# Fitting a minibinder to aspartate 1-decarboxylase

How can a helical binder grip a surface made largely of loops, where charged side chains, exposed backbone and nonpolar patches lie side by side? This site on bacterial aspartate 1-decarboxylase poses that problem: covering nonpolar surface is rewarding, but polar groups that lose their water need new partners.

Target sequence: MAYRKMLKSKIHRACVTQADLDYEGSITISPELLKAANILPYEAVNVWNITAGTRFETYAITGEKGSTDICVNGAAAHLVTPGDLVIIASFTQILEEDCAAHEPTVVFVDQFNRLKEIRPERIGVKNKIPCSA

Starting 92-residue minibinder: NEELVRLYYALANVAVEGNRADEAKIEKAITRALRRQGFSDQQIQQRIQQFLQRVREFERELRRRLHGHSEHEFRHEFRREMMRRVERELGQ

Predicted structure:
Amino acid sequence: MAYRKMLKSKIHRACVTQADLDYEGSITISPELLKAANILPYEAVNVWNITAGTRFETYAITGEKGSTDICVNGAAAHLVTPGDLVIIASFTQILEEDCAAHEPTVVFVDQFNRLKEIRPERIGVKNKIPCSA
Amino acid sequence: NEELVRLYYALANVAVEGNRADEAKIEKAITRALRRQGFSDQQIQQRIQQFLQRVREFERELRRRLHGHSEHEFRHEFRREMMRRVERELGQ
Repeated sequence: MAYRKMLKSKIHRACVTQADLDYEGSITISPELLKAANILPYEAVNVWNITAGTRFETYAITGEKGSTDICVNGAAAHLVTPGDLVIIASFTQILEEDCAAHEPTVVFVDQFNRLKEIRPERIGVKNKIPCSA
Repeated sequence: NEELVRLYYALANVAVEGNRADEAKIEKAITRALRRQGFSDQQIQQRIQQFLQRVREFERELRRRLHGHSEHEFRHEFRREMMRRVERELGQ
């Protein structure tokens, strides 16, 4: 019986609104986005900074209901600037025989981190807009 | 322009917190975005300073309106109203 570490979900192109060196290491995310991405409080997440090209692992903490804040706390605050676009990704272990049916969840947000759409990540889509432009 | 909306909103939040290092970084990002649109350095500096002046005026007014309220309540209202203002002024 073998497990593979698989993408579970990602919050795609969210905006960092605050970076705080003086708090314990974490990333603060609204309960609405955490629920949409199936991320629990204290769950480990990877943060990929599209704007700066940095990346780090931290854990999620729950922000206030209805808040648009995404705050990077602690030492990782050196790796972001408010206004940066990030991907917040969660992973899970899936039995190898179940991996073919596994569908990661993608959460899309607007420029203010308000929830736009939740959908499965599509595998093998060839119809895409060129990424440079 | 979604990039400028995002950057100006971030600038407003950081300015209220007084984090000058982050202000400078965001102003640099705004400067790069406006240069790509053909604005001169003088025009860019003026636009950023006018925006920051409006943010400080709004902050003072909101703190007067919310006198006696918690910092948490102030921030909630500040973010909500600033989103509307930035989107109206810089969005579609």

All structures and binding effects here are computed rather than measured. Each design is made from the running best, initially the starting sequence.

## Aspartate in place of Glu2

Problem. The binder's Glu2, in helix 1, only grazes target Gln111. With aspartate there, would the binder be predicted to hold on more firmly?

Solution. No, about as firmly as before. Aspartate grazes the same residue, so shortening this peripheral acid probably matters little. The mutation is not kept.

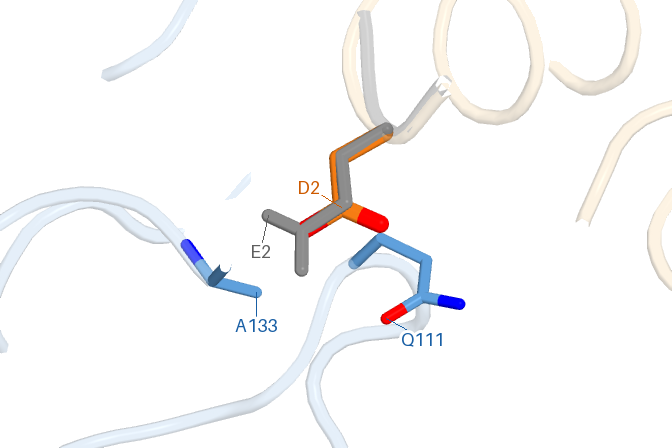
Aspartate (orange) in place of Glu2 (gray), with target Gln111 and Ala133 (blue). These views use one predicted model apiece and draw its polar contacts as dashes; the description keeps to bonds found in a majority of the models.

## Leucine in place of Tyr9 and Glu17, glutamate in place of Lys25

Problem. In binder helix 1, Tyr9 hydrogen-bonds to target Thr68 and touches Phe112, while Glu17 hydrogen-bonds to target Gln18. Lys25, in helix 2, rests on target Thr81. Do these three mutations leave predicted binding unchanged?

Solution. No, it falls sharply, and no reliable bound arrangement emerges. Leucine cannot supply either side-chain hydrogen bond, a plausible cost, but no single mutation can be blamed. All are discarded.

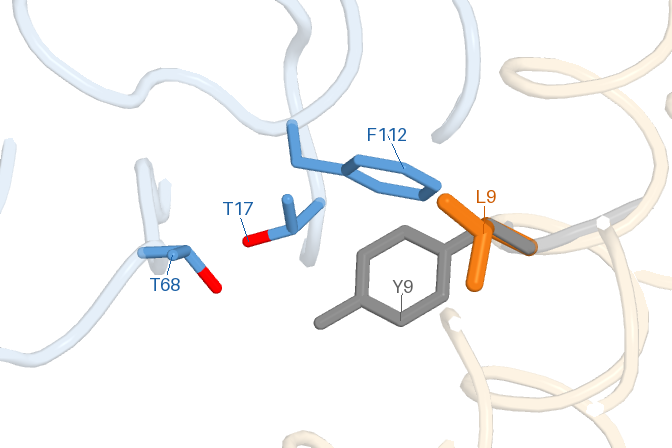
Leucine in place of Tyr9, overlaid on the earlier pose, with target Thr17, Thr68 and Phe112.

## Valine in place of Met83

Problem. The binder's Met83, in helix 4, lies against target Thr68 and Phe112. Does valine make this a weaker binder in the prediction?

Solution. No, binding is essentially unchanged. Valine loses Thr68 but retains Phe112, which binder Val86 now also touches, perhaps compensating. Methionine stays.

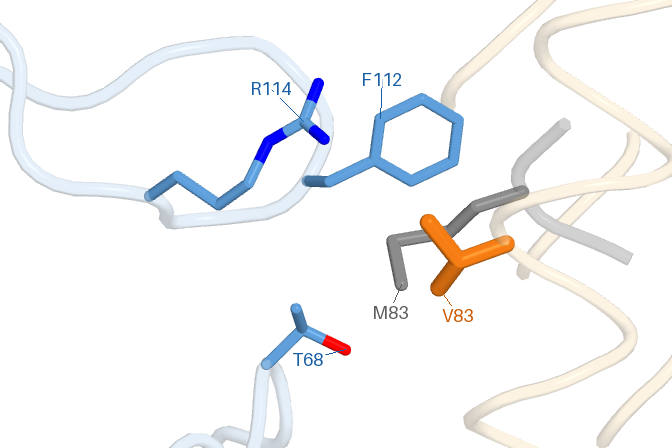
Valine in place of Met83, with target Thr68, Phe112 and Arg114.

## Serine in place of Gly18, arginine in place of Lys25 and Glu87

Problem. Gly18, in a binder loop, has no lasting target contact, and Lys25 touches target Thr81. Glu87, in helix 4, meets target Phe112 and forms a salt bridge with target Arg114. Following these mutations, how does the design compare with the running best?

Solution. It is predicted to bind far worse, with no dependable placement, and is dropped. Reversing the charge beside Arg114 is a plausible cause, although this design cannot separate the three effects.

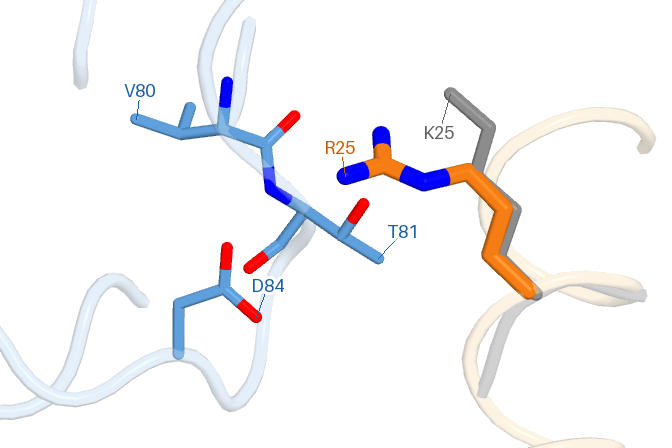
Arginine in place of Lys25, overlaid on the earlier pose, with target Val80, Thr81 and Asp84.

## Alanine in place of Glu87

Problem. Alanine removes most of binder Glu87's side chain, which contacts target Phe112 and Arg114. Would the modelled grip be firmer?

Solution. No, it is less firm, and the binder's position becomes uncertain. A methyl group cannot form a salt bridge and offers little packing surface, which likely explains the loss. Glutamate stays.

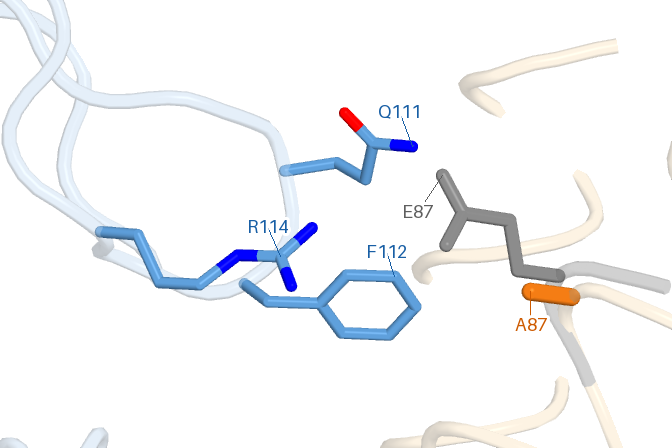
Alanine in place of Glu87, with target Gln111, Phe112 and Arg114.

## Tryptophan in place of Glu87

Problem. Tryptophan puts a large aromatic group where binder Glu87 meets target Phe112 and Arg114. Does it leave computed binding unchanged?

Solution. No, binding drops steeply, without a trustworthy pose. Tryptophan lacks the negative charge, as alanine does, and its bulk may add crowding. It is not kept.

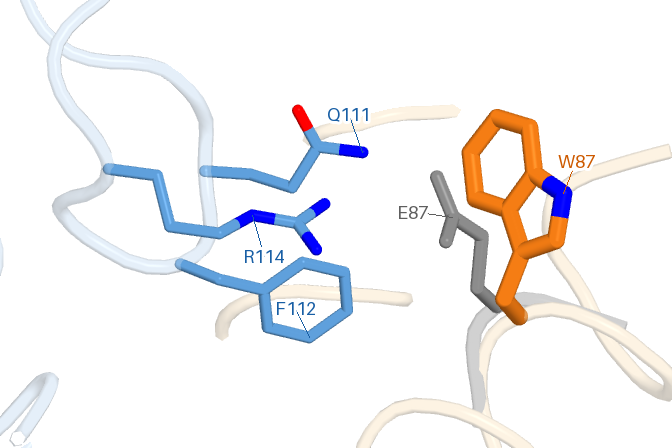
Tryptophan in place of Glu87, with target Gln111, Phe112 and Arg114.

## Arginine in place of Glu87

Problem. Binder Glu87, the partner of target Arg114, now becomes arginine with no accompanying mutation. Is this expected to make a weaker binder?

Solution. Yes, much weaker, with no convincing bound arrangement. The two arginines probably repel, and this mutation alone could account for the loss in the earlier triple design containing it. All three replacements point to a need for the acid, so the starting design remains the running best.

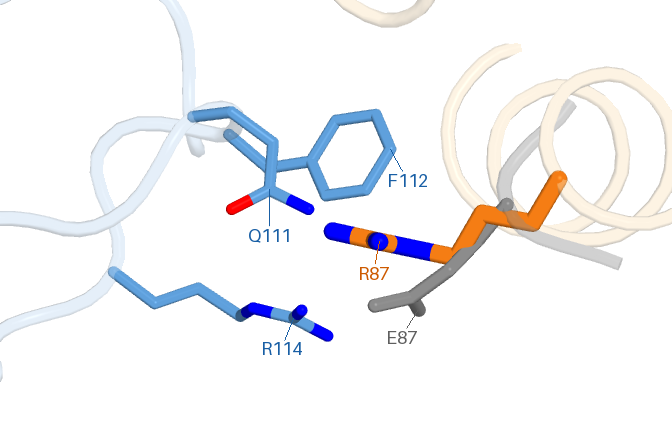
Arginine in place of Glu87, overlaid on the earlier pose, with target Gln111, Phe112 and Arg114.

## Glutamine in place of Asp22

Problem. The binder's Asp22, in helix 2, sits against target Pro82. With glutamine there, how does the design compare with the running best?

Solution. It is predicted to bind better and becomes the running best. Gln22 keeps the proline contact and adds a hydrogen bond to the backbone of target Ala19. Glutamine reaches farther and, unlike charged aspartate, can donate hydrogen bonds, which may suit this exposed backbone.

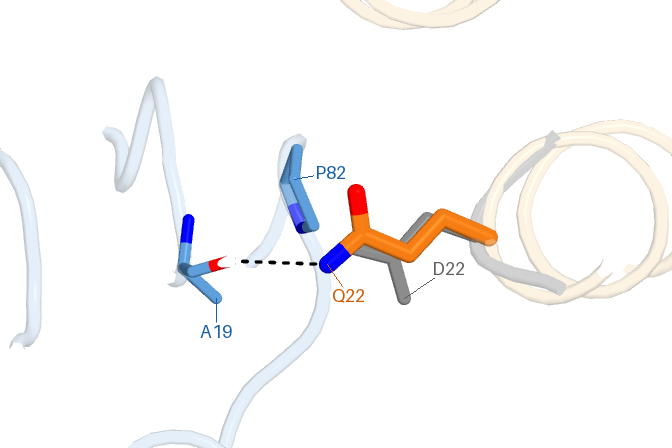
Glutamine in place of Asp22, with target Ala19 and Pro82.

## Methionine in place of Gln22

Problem. Binder Gln22 touches target Pro82 and bonds to the Ala19 backbone. Would methionine, similar in length but nonpolar, give a firmer predicted hold?

Solution. No, a looser one. Methionine lies against target Thr81 and Pro82, and binder Arg79 gains packing with target Asp69, but the hydrogen bond disappears. Extra packing apparently cannot replace the neutral amide, so glutamine stays.

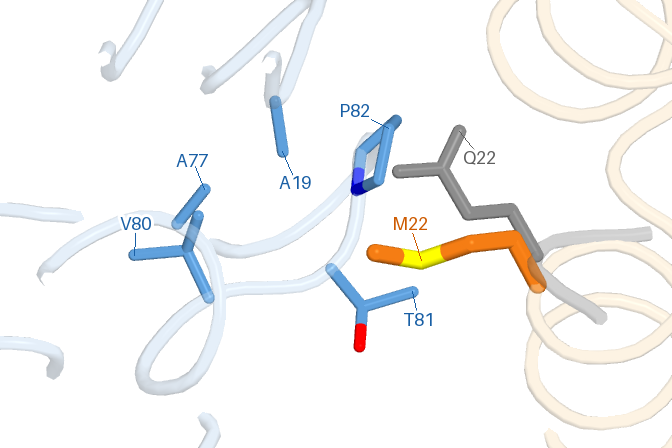
Methionine in place of Gln22, with target Ala19, Ala77, Val80, Thr81 and Pro82.

## Serine in place of Val5

Problem. The binder's Val5, in helix 1, leans on target Phe112. Does serine leave predicted binding unchanged?

Solution. No, binding goes up, and serine joins Gln22 in the running best. Ser5 only brushes target Gln111 and Phe112, but binder Leu7, Ile26 and Arg79 gain packing against target Gly83, Pro82 and Asp69, respectively. A smaller side chain may let the helices settle more closely.

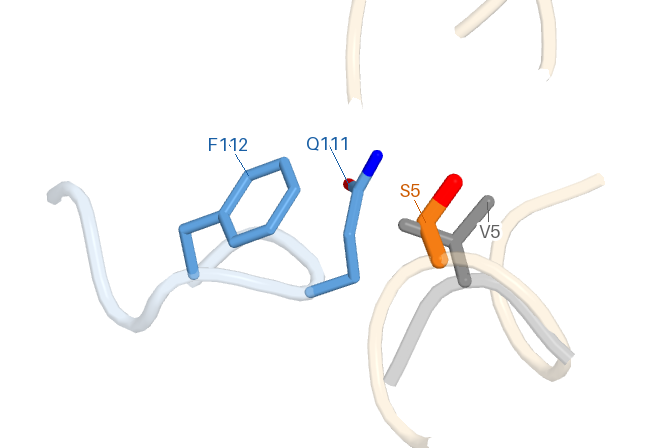
Serine in place of Val5, with target Gln111 and Phe112.

## Arginine in place of Ala21, valine in place of Ile26, phenylalanine in place of His76

Problem. Binder Ala21 (helix 2) and His76 (helix 4) make no steady contact, while Ile26 (helix 2) touches target Pro82. Do these mutations weaken modelled binding?

Solution. No, they strengthen it, and all three are carried forward. Phe76 covers target Glu64 and Gly66, Val26 skims target Thr81 and Pro82, and Arg21 finds no steady partner. Binder Ser5 now rests on target Phe112, while binder Tyr9 gains contact with target Thr17 and a hydrogen bond to Asp69. Binder Arg79 and Met83 lose their packing against target Asp69 and Thr68, respectively. The phenyl ring lying on a loop is an appealing explanation, but its contribution is not isolated.

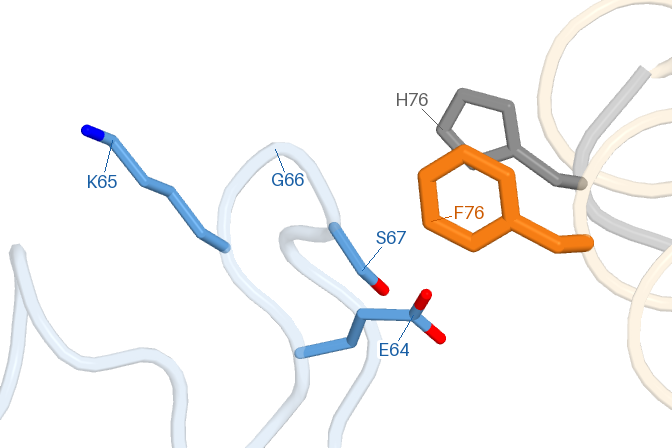
Phenylalanine in place of His76, with target Glu64, Lys65, Gly66 and Ser67.

## Aspartate in place of Glu2, alongside Ser5

Problem. In the running best, binder Glu2 now rests against target Gln111. Following a change to aspartate, how does predicted binding compare?

Solution. It is comparable. Asp2 keeps the contact and adds a hydrogen bond to Gln111, but an exposed bond may offer little over bonding to water. Glutamate stays.

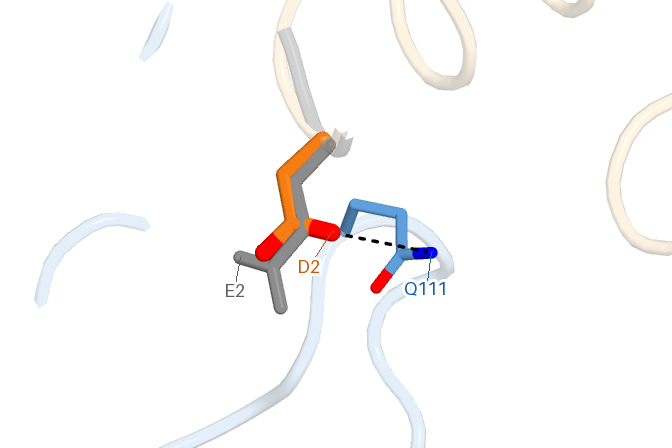
Aspartate in place of Glu2, with target Gln111.

## Histidine in place of Val26

Problem. Binder Val26 scarcely reaches target Thr81 and Pro82. With the larger histidine, would the binder be expected to hold on more firmly?

Solution. No, far less firmly, and it cannot be placed reliably. There are no contacts to explain this, though a polar ring may fit poorly where branched, nonpolar isoleucine and valine are tolerated. Valine stays.

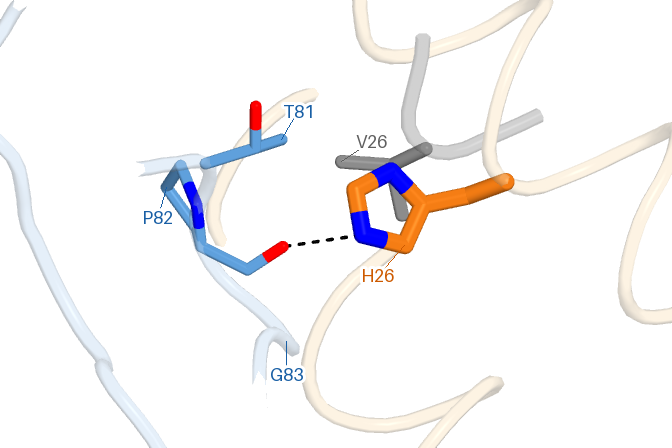
Histidine in place of Val26, with target Thr81, Pro82 and Gly83.

## Glutamate in place of Met83

Problem. Binder Met83 now leans only on target Phe112. Does glutamate leave computed binding unchanged?

Solution. No, binding falls greatly, even though Glu83 keeps Phe112 and forms a salt bridge with target Arg114. Binder Tyr9 switches its hydrogen bond from target Asp69 to Thr68, binder Asn13 loses its bond to the backbone of target Thr17, and binder Glu17 replaces Arg79 against target Gln18. Since valine was tolerated earlier, the likely cost is partly burying a charge at a nonpolar position. Methionine stays.

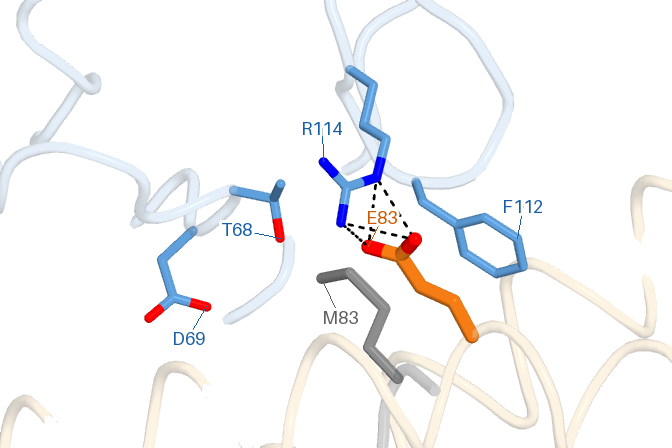
Glutamate in place of Met83, with target Thr68, Asp69, Phe112 and Arg114.

## Methionine in place of Arg6

Problem. The binder's Arg6, in helix 1, lies along target Cys15 and Leu85 and hydrogen-bonds to the backbone of target Gly83. Is methionine predicted to make a weaker binder?

Solution. Yes, far weaker, with no well-defined pose. Methionine can imitate arginine's nonpolar stem but not its hydrogen-bonding tip, which probably anchors the helix. Arginine stays.

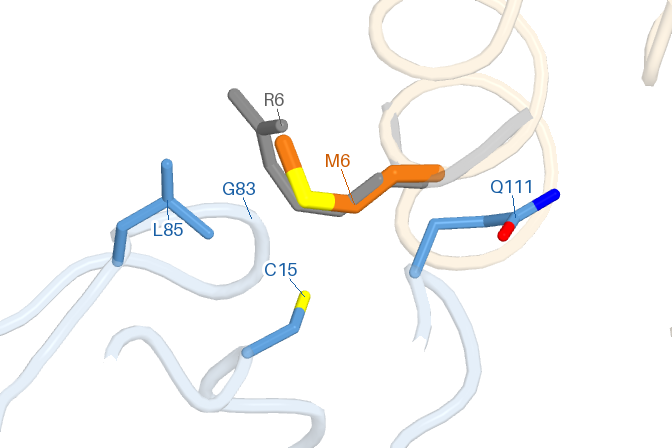
Methionine in place of Arg6, with target Cys15, Gly83, Leu85 and Gln111.

## Methionine in place of Arg6, leucine in place of Phe76 and Met83

Problem. Binder Arg6 contacts target Cys15, Gly83 and Leu85, binder Phe76 covers target Glu64 and Gly66, and binder Met83 meets target Phe112. Following these mutations, how does the design compare with the running best?

Solution. It is predicted to bind far worse and is discarded. Met6 touches target Cys15 and Phe112 without the backbone bond, Leu76 retains only target Glu64, and Leu83 meets target Thr68 and Phe112. Binder Leu7, Tyr9 and Asn13 lose their contacts with target Gly83, Phe112 and Thr17, respectively. Replacing Arg6 is very costly on its own, so the leucines' effects remain unclear.

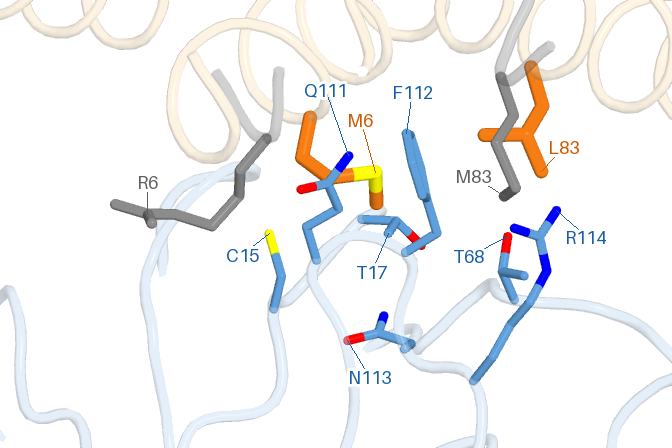
Methionine in place of Arg6 and leucine in place of Met83, with target Cys15, Thr17, Thr68, Gln111, Phe112, Asn113 and Arg114.

## What the target wants from a binder

The overall best design carries Ser5, Arg21, Gln22, Val26 and Phe76. Its interface is modelled with confidence, and it is predicted to bind far better than the start.

Its sequence: NEELSRLYYALANVAVEGNRRQEAKVEKAITRALRRQGFSDQQIQQRIQQFLQRVREFERELRRRLHGHSEHEFRFEFRREMMRRVERELGQ

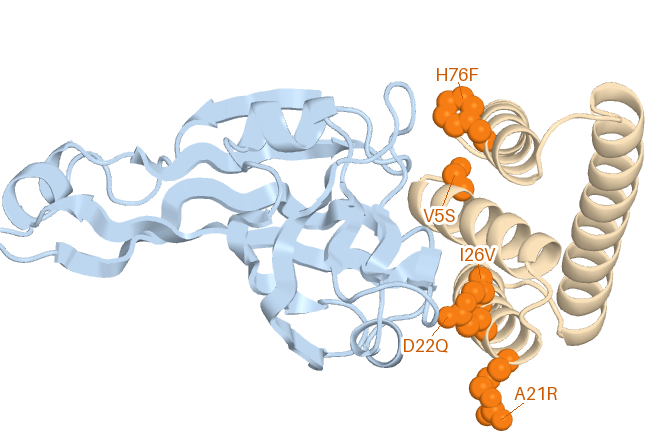
The final complex, with the target pale blue, the binder pale orange and side chains that differ from the start as orange spheres.

The predictions favor two charged anchors on the binder: Arg6, bonding to the backbone of target Gly83, and Glu87, pairing with target Arg114. Around target Phe112, they favor a small serine at binder position 5 and a nonpolar methionine or valine at 83. Near target Pro82, they favor a branched nonpolar residue at binder position 26 and glutamine at 22, although its bond to target Ala19 is absent from the final model.

Binder Tyr9, Asn13, His72 and Arg79 supply further polar contacts, and Phe76 covers a target loop, but none is tested alone. Position 2 accepts either acid.

The predictions disfavor removing either anchor, putting histidine at 26 or introducing an acid at 83. They do not reward every added hydrogen bond or salt bridge, so judge each new contact together with what changes across the rest of the interface.